# Nanobody mutants against UPF0235 protein C8N29_101217

The target was C8N29_101217, a small UPF0235 family protein from Pseudomonadota.

Target sequence: MATEAIQQHGSDLVLNLHVQPNAARSEFVGLHGQALKVRLHAPPVDGKANDELCRFLAHIFAVNKKSVQLLSGETTRTKRVRVQNVVCLPPSIIKILQGVVS

Starting nanobody: EVQLVESGGRLVRTGGSLRLSCAASGSISGIDQMGWFRQAPGKEREVVALILVSSGDTWHADFVKGRFTISRDNAKNTVYLQMNSLKPEDTAVYYCAAHEEEDRKKYWGQGTQVTVSS

Predicted complex (target, then binder):
Amino acid sequence: MATEAIQQHGSDLVLNLHVQPNAARSEFVGLHGQALKVRLHAPPVDGKANDELCRFLAHIFAVNKKSVQLLSGETTRTKRVRVQNVVCLPPSIIKILQGVVS
Amino acid sequence: EVQLVESGGRLVRTGGSLRLSCAASGSISGIDQMGWFRQAPGKEREVVALILVSSGDTWHADFVKGRFTISRDNAKNTVYLQMNSLKPEDTAVYYCAAHEEEDRKKYWGQGTQVTVSS
Repeated sequence: MATEAIQQHGSDLVLNLHVQPNAARSEFVGLHGQALKVRLHAPPVDGKANDELCRFLAHIFAVNKKSVQLLSGETTRTKRVRVQNVVCLPPSIIKILQGVVS
Repeated sequence: EVQLVESGGRLVRTGGSLRLSCAASGSISGIDQMGWFRQAPGKEREVVALILVSSGDTWHADFVKGRFTISRDNAKNTVYLQMNSLKPEDTAVYYCAAHEEEDRKKYWGQGTQVTVSS
């Protein structure tokens, strides 16, 4: 079955994420239902985890931080995030999705 | 400092097949990922398929799964897009892109036109 972890909107991607704060490092680790599971090196305090999420996504997608926008889930672990002008996918995401497809 | 040259775009009939090529030259040792994008008139550019240079792992957009396949010839630094079961909605300019890991730079080719007639 196809997952909705990534939705394409033109040159942008919308990611469906399940976030786990308080991690030793920020990293994608697998799937949680239809969402990409991501650990964040940040406390589970409002703004801080969201700031780290946007910083992490900007870094691994190689886009500016302003190209990463939290669409929903500001106070929940289930989040939707838009990444604008995507040219590459992080290898960790490709490996996670490739395992699901094959 | 990286040049990407696409080729292979042409007019094909619905249901036909076509193979696009993208040759990379210049300072290419830092390229970690390459891919194909497309842009139809009046629409935004969209990602079609991506390939990791080191592992060969690939990702394809849902709208092309089962029809298009990205591949790479490491010896020639060339990336291909095999396009099967072409539809009129596949009509677009197809662009090759590359991402340089260390500098986080993105490079684009000039594009090759694919036209699918009904």

Numbering is sequential along each chain and follows no antibody scheme. The site covered the target's largely nonpolar Val86–Leu89 loop and the following helix, Pro91–Gln98, with flanking patches around Gln8 and Ala62. All structures and outcomes came from a prediction model and were not checked experimentally.

Each mutant was built on and compared with the template, the best design up to that point.

## 1. Gln33 to Val and Trp59 to Phe

Changing Gln33 to Val in CDR1 and Trp59 to Phe in CDR2 gave a large predicted loss. In the template, Gln33 lay against target Cys88 and hydrogen-bonded to the backbone of target Leu89, a residue Trp59 also touched. The mutant could not be placed reliably, and the effects of the two mutations could not be separated.

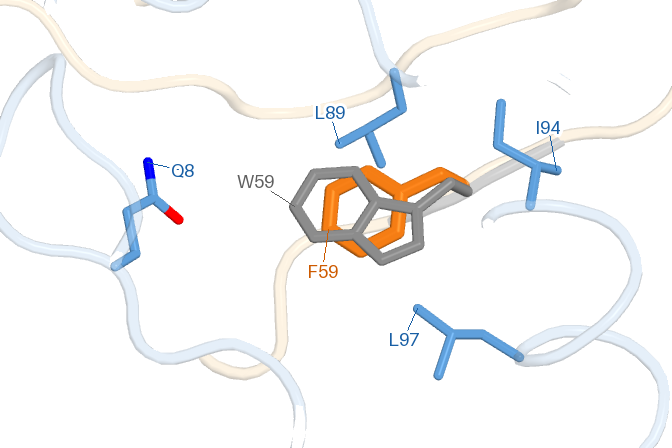
Trp59 to Phe, overlaid on the template's pose, with the old side chain gray, the new one orange and target Gln8, Leu89, Ile94 and Leu97 blue. These views use one predicted model apiece and draw its polar contacts as dashes; the discussion ignores those that don't recur across predictions.

## 2. Asp57 to Thr

Predicted affinity fell with Asp57 to Thr in CDR2. Threonine kept aspartate's contact with target Gln98 and also reached Ile94, so the contacts did not explain the decline.

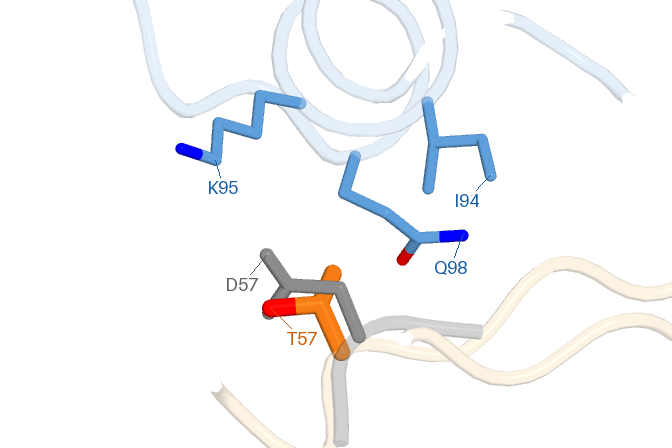
Asp57 to Thr beside target Ile94, Lys95 and Gln98.

## 3. Gln33 to Met

Gln33 to Met was predicted to be severely damaging. No dependable binding position emerged. Methionine resembles glutamine in size but lacks its amide, suggesting that the hydrogen bond to the target's Leu89 backbone mattered more than filling space.

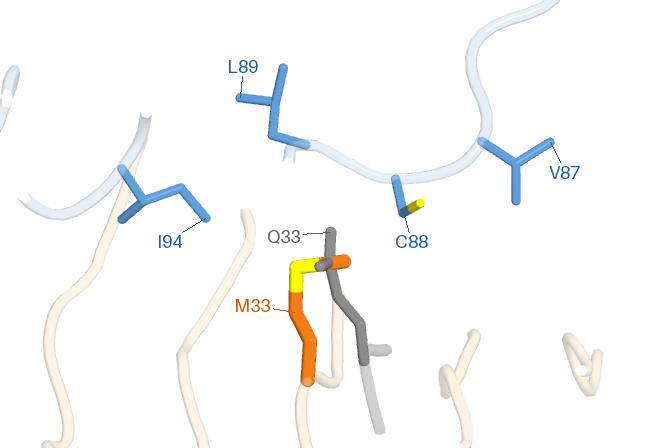
Gln33 to Met with target Val87, Cys88, Leu89 and Ile94.

## 4. Leu52 to Glu

In CDR2, Leu52 to Glu was predicted to be tolerated, and the template stayed unchanged. Leucine touched target Pro91 and Ile94, whereas glutamate reached only Pro91. The position may be exposed enough for a charged tip to remain in water.

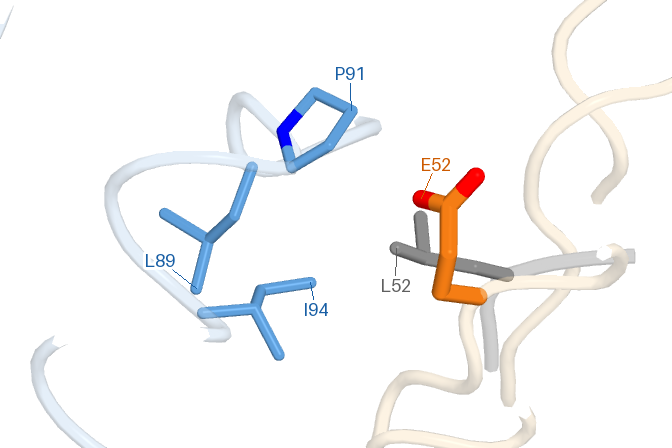
Leu52 to Glu near target Leu89, Pro91 and Ile94.

## 5. Arg104 to Met and Lys106 to Tyr

With Arg104 to Met and Lys106 to Tyr in CDR3, the nanobody was far less likely to bind, by the model. Arg104 had hydrogen-bonded to the target backbone at Ala58 and rested against target His59 and Ala62. Lys106 had bonded to the target backbone at Ala62 and touched Val87. The mutant's placement was uncertain, and either lost polar contacts or tyrosine's bulk could have been responsible.

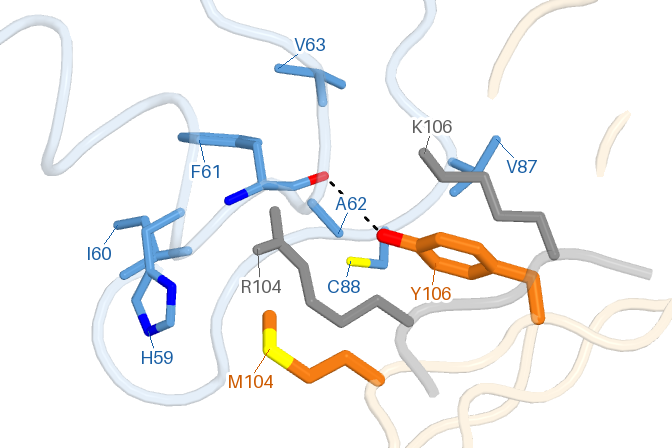
Arg104 to Met and Lys106 to Tyr with target His59–Val63, Val87 and Cys88.

## 6. Asp57 to Phe

Asp57 to Phe caused a steep fall in predicted affinity. Aspartate had sat against target Gln98, but the mutant found no convincing arrangement on the target. A rigid aromatic ring may have been too bulky beside this helix.

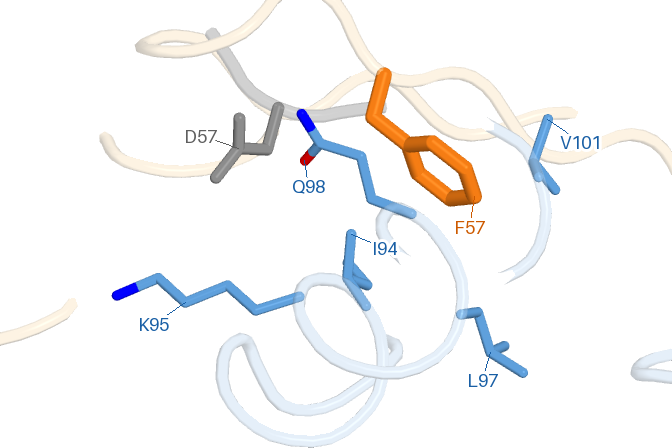
Asp57 to Phe near target Ile94, Lys95, Leu97 and Gln98.

## 7. Ser54 to Asp

Ser54 to Asp in CDR2 gave a predicted gain, and this mutant became the template. Neither residue touched the target consistently. A longer-range effect of the negative charge or a change in loop shape was possible, but the contacts offered no explanation.

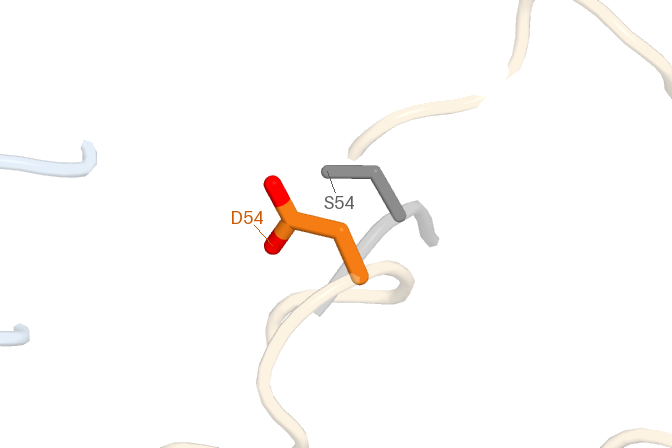
Ser54 to Asp, with no target residue close enough to be drawn.

## 8. Gln33 to Met

On the template carrying Asp54, Gln33 to Met again produced a large predicted loss. Glutamine's contacts with target Cys88 and Leu89 gave way to an unreliable complex, strengthening the inference that its amide was needed.

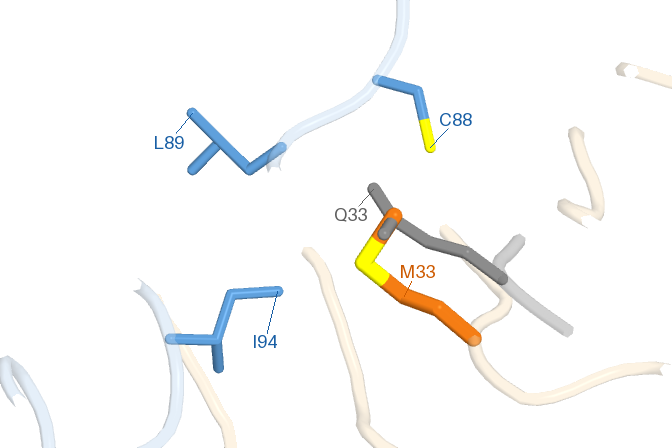
Gln33 to Met beside target Cys88, Leu89 and Ile94.

## 9. Lys106 to Thr

Predicted affinity rose with Lys106 to Thr, which was carried forward. Threonine stayed against target Val87 but gave up the hydrogen bond to the target's Ala62 backbone. Elsewhere, binder Asp62 came near the like-charged target Glu4. Neither change explained the gain, though a short side chain may cost less to immobilize than lysine.

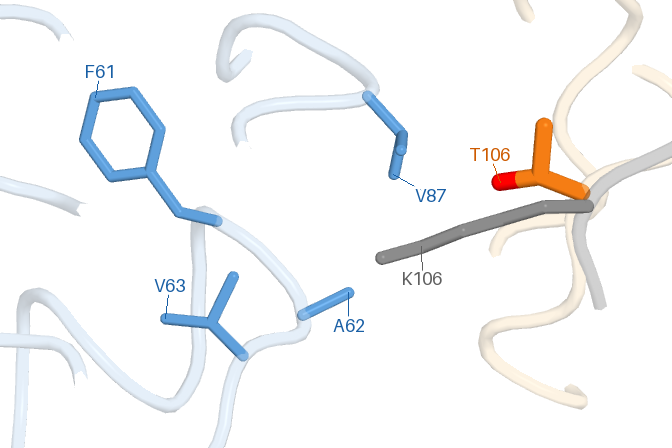
Lys106 to Thr with target Phe61, Ala62, Val63 and Val87.

## 10. Asp57 to Gln

Asp57 to Gln left predicted affinity about level and was not kept. Glutamine touched target Lys95 as well as Gln98, binder Arg104 gained a hydrogen bond to the target's Ala58 backbone, and binder Asp62 moved clear of target Glu4. Binder Thr58 lost a hydrogen bond to target Gln98, perhaps offsetting these changes.

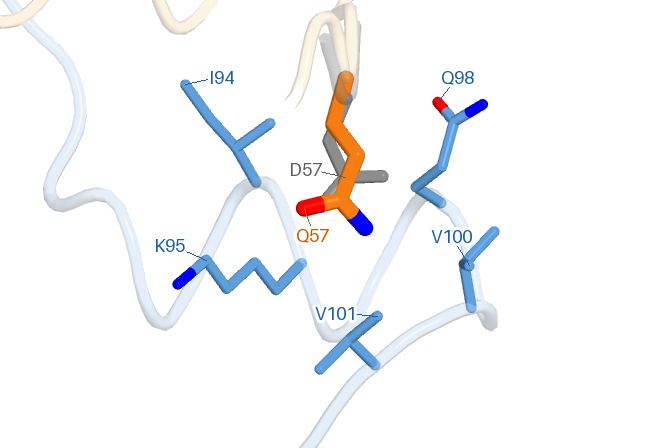
Asp57 to Gln near target Ile94, Lys95, Gln98 and Val100.

## 11. Thr58 to Asn

Thr58 to Asn in CDR2 was predicted to be neutral, so threonine stayed. The backbone hydrogen bond to target Gln98 survived, while the side-chain bond disappeared, as did binder Trp59's contact with target Ile94. Both lost contacts appeared dispensable.

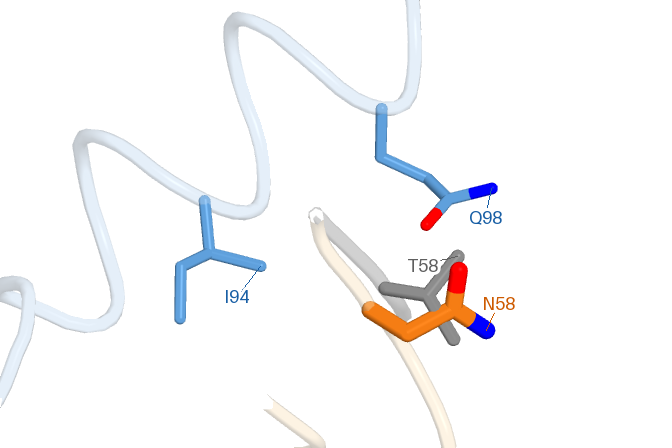
Thr58 to Asn beside target Ile94 and Gln98.

## 12. Thr106 to Ile

Thr106 to Ile made the nanobody less likely to bind, by the model. Both residues touched target Val87, and binder Asp62 no longer sat near target Glu4, so the contacts left the loss unexplained. Threonine's smaller size or its hydroxyl may have suited the position better.

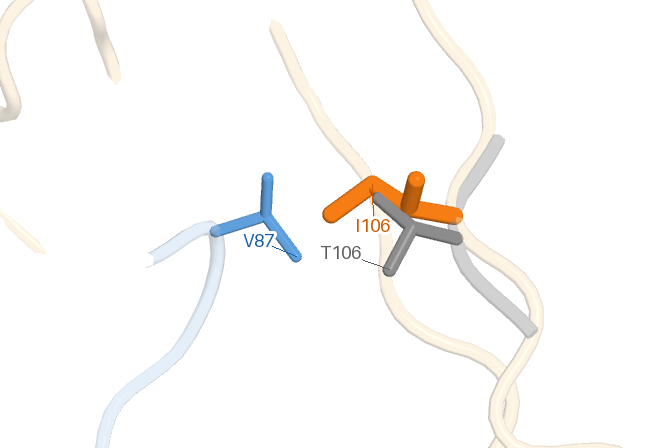
Thr106 to Ile next to target Val87.

## 13. Asp57 to Leu and Thr58 to Ala

Together, Asp57 to Leu and Thr58 to Ala brought no clear predicted gain or loss and were not retained. Leucine exchanged contact with target Gln98 for Lys95 and Val100. Alanine kept only the backbone hydrogen bond to Gln98, again suggesting that the threonine hydroxyl was optional. Binder Leu50 picked up target Cys88, while binder Glu44 left target Gly10.

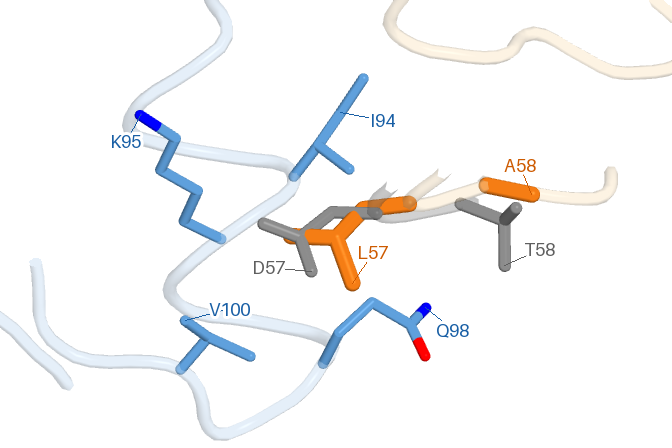
Asp57 to Leu and Thr58 to Ala with target Ile94, Lys95, Gln98 and Val100.

## 14. Asp32 to Thr and Asp57 to Asn

Asp32 to Thr in CDR1, combined with Asp57 to Asn, was predicted to be advantageous, and both entered the template. Asp32 had only grazed target Pro91, and threonine made no lasting contact. Asn57 stayed against target Gln98, added a hydrogen bond to it and reached Lys95. Binder Asp62 parted from target Glu4, and binder Arg104 lost a hydrogen bond to target His59. The new amide, which can donate hydrogen bonds as well as accept them, plausibly helped, but neither mutation was tested alone.

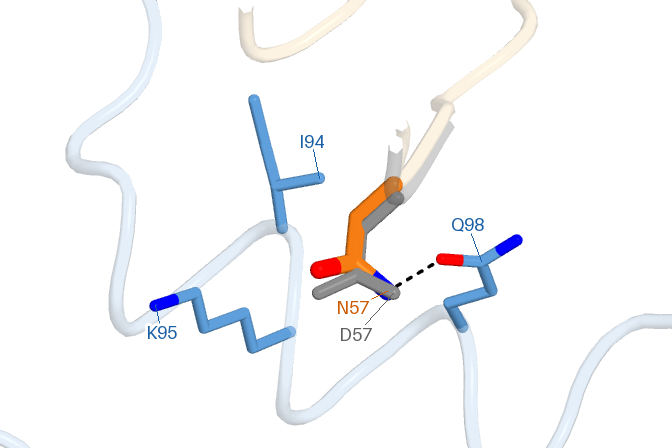
Asp57 to Asn beside target Ile94, Lys95 and Gln98.

## 15. Asn57 to Asp and Thr106 to Pro

After Asn57 to Asp and Thr106 to Pro, predicted affinity fell sharply. Aspartate still touched target Gln98 but lost the hydrogen bond and the Lys95 contact. Proline remained on target Val87, while binder Arg104 slipped off target His59. Proline's constrained backbone may have distorted CDR3, although its share of the loss was unknown.

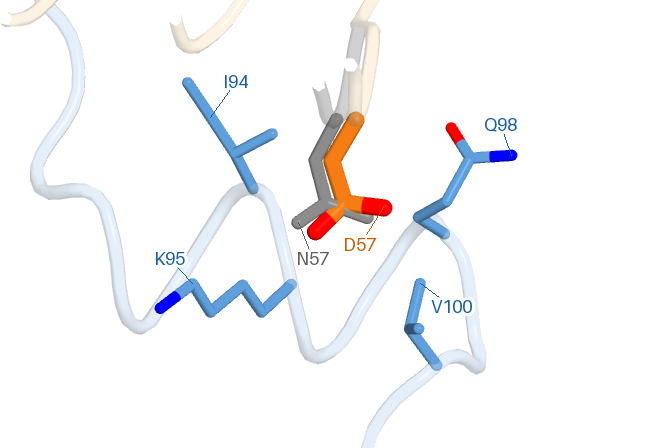
Asn57 to Asp near target Ile94, Lys95, Gln98 and Val100.

## 16. Gln33 to Thr and His99 to Val

Pairing Gln33 to Thr with His99 to Val in CDR3 was predicted to be highly damaging. Both original residues leaned on target Cys88, and the mutant had no trustworthy placement. Threonine was probably too short to reach the target's Leu89 backbone, and the effect of losing His99 was not isolated.

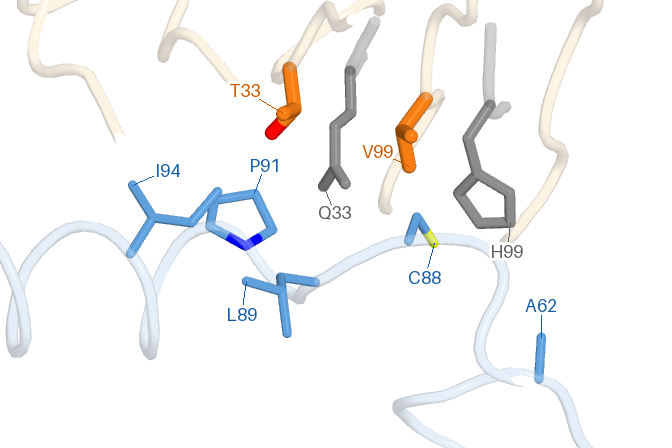
Gln33 to Thr and His99 to Val with target Ala62, Cys88, Leu89 and Pro91.

## What the predictions favored

Mutant 14 was the best design, far more likely to bind than the starting nanobody, by the model. It carried Asp32 to Thr, Ser54 to Asp, Asp57 to Asn and Lys106 to Thr.

Final sequence: EVQLVESGGRLVRTGGSLRLSCAASGSISGITQMGWFRQAPGKEREVVALILVDSGNTWHADFVKGRFTISRDNAKNTVYLQMNSLKPEDTAVYYCAAHEEEDRKTYWGQGTQVTVSS

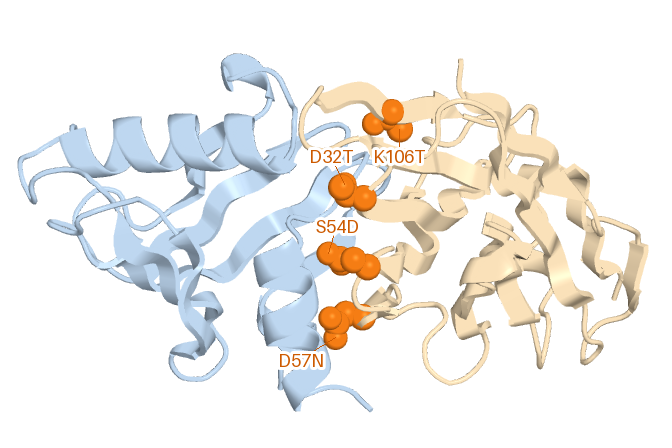
The final complex, with the target pale blue, the binder pale orange and side chains that differ from the start as orange spheres.

The predictions favored covering the target's nonpolar loop while hydrogen-bonding to its backbone. Binder Gln33 supplied that bond, and every mutant lacking it suffered a large predicted loss. Binder Phe37, Thr106 and Trp108 surrounded target Val87, binder His99 met Cys88, and binder Leu50 and Trp59 covered Leu89 and Ile94. Binder Arg104 lay on the patch at target His59 and Ala62. Of these supporting positions, only 106 was varied alone.

The model preferred a small, polar threonine at binder position 106 and aspartate at 54. At 57 it favored asparagine's short amide facing target Gln98, at least alongside Thr32. Positions 52 and 58 accepted the substitutions tried. The predictions argued against replacing Gln33, against threonine or phenylalanine at 57 and against isoleucine at 106, where tyrosine and proline were also suspect, though tested only in pairs.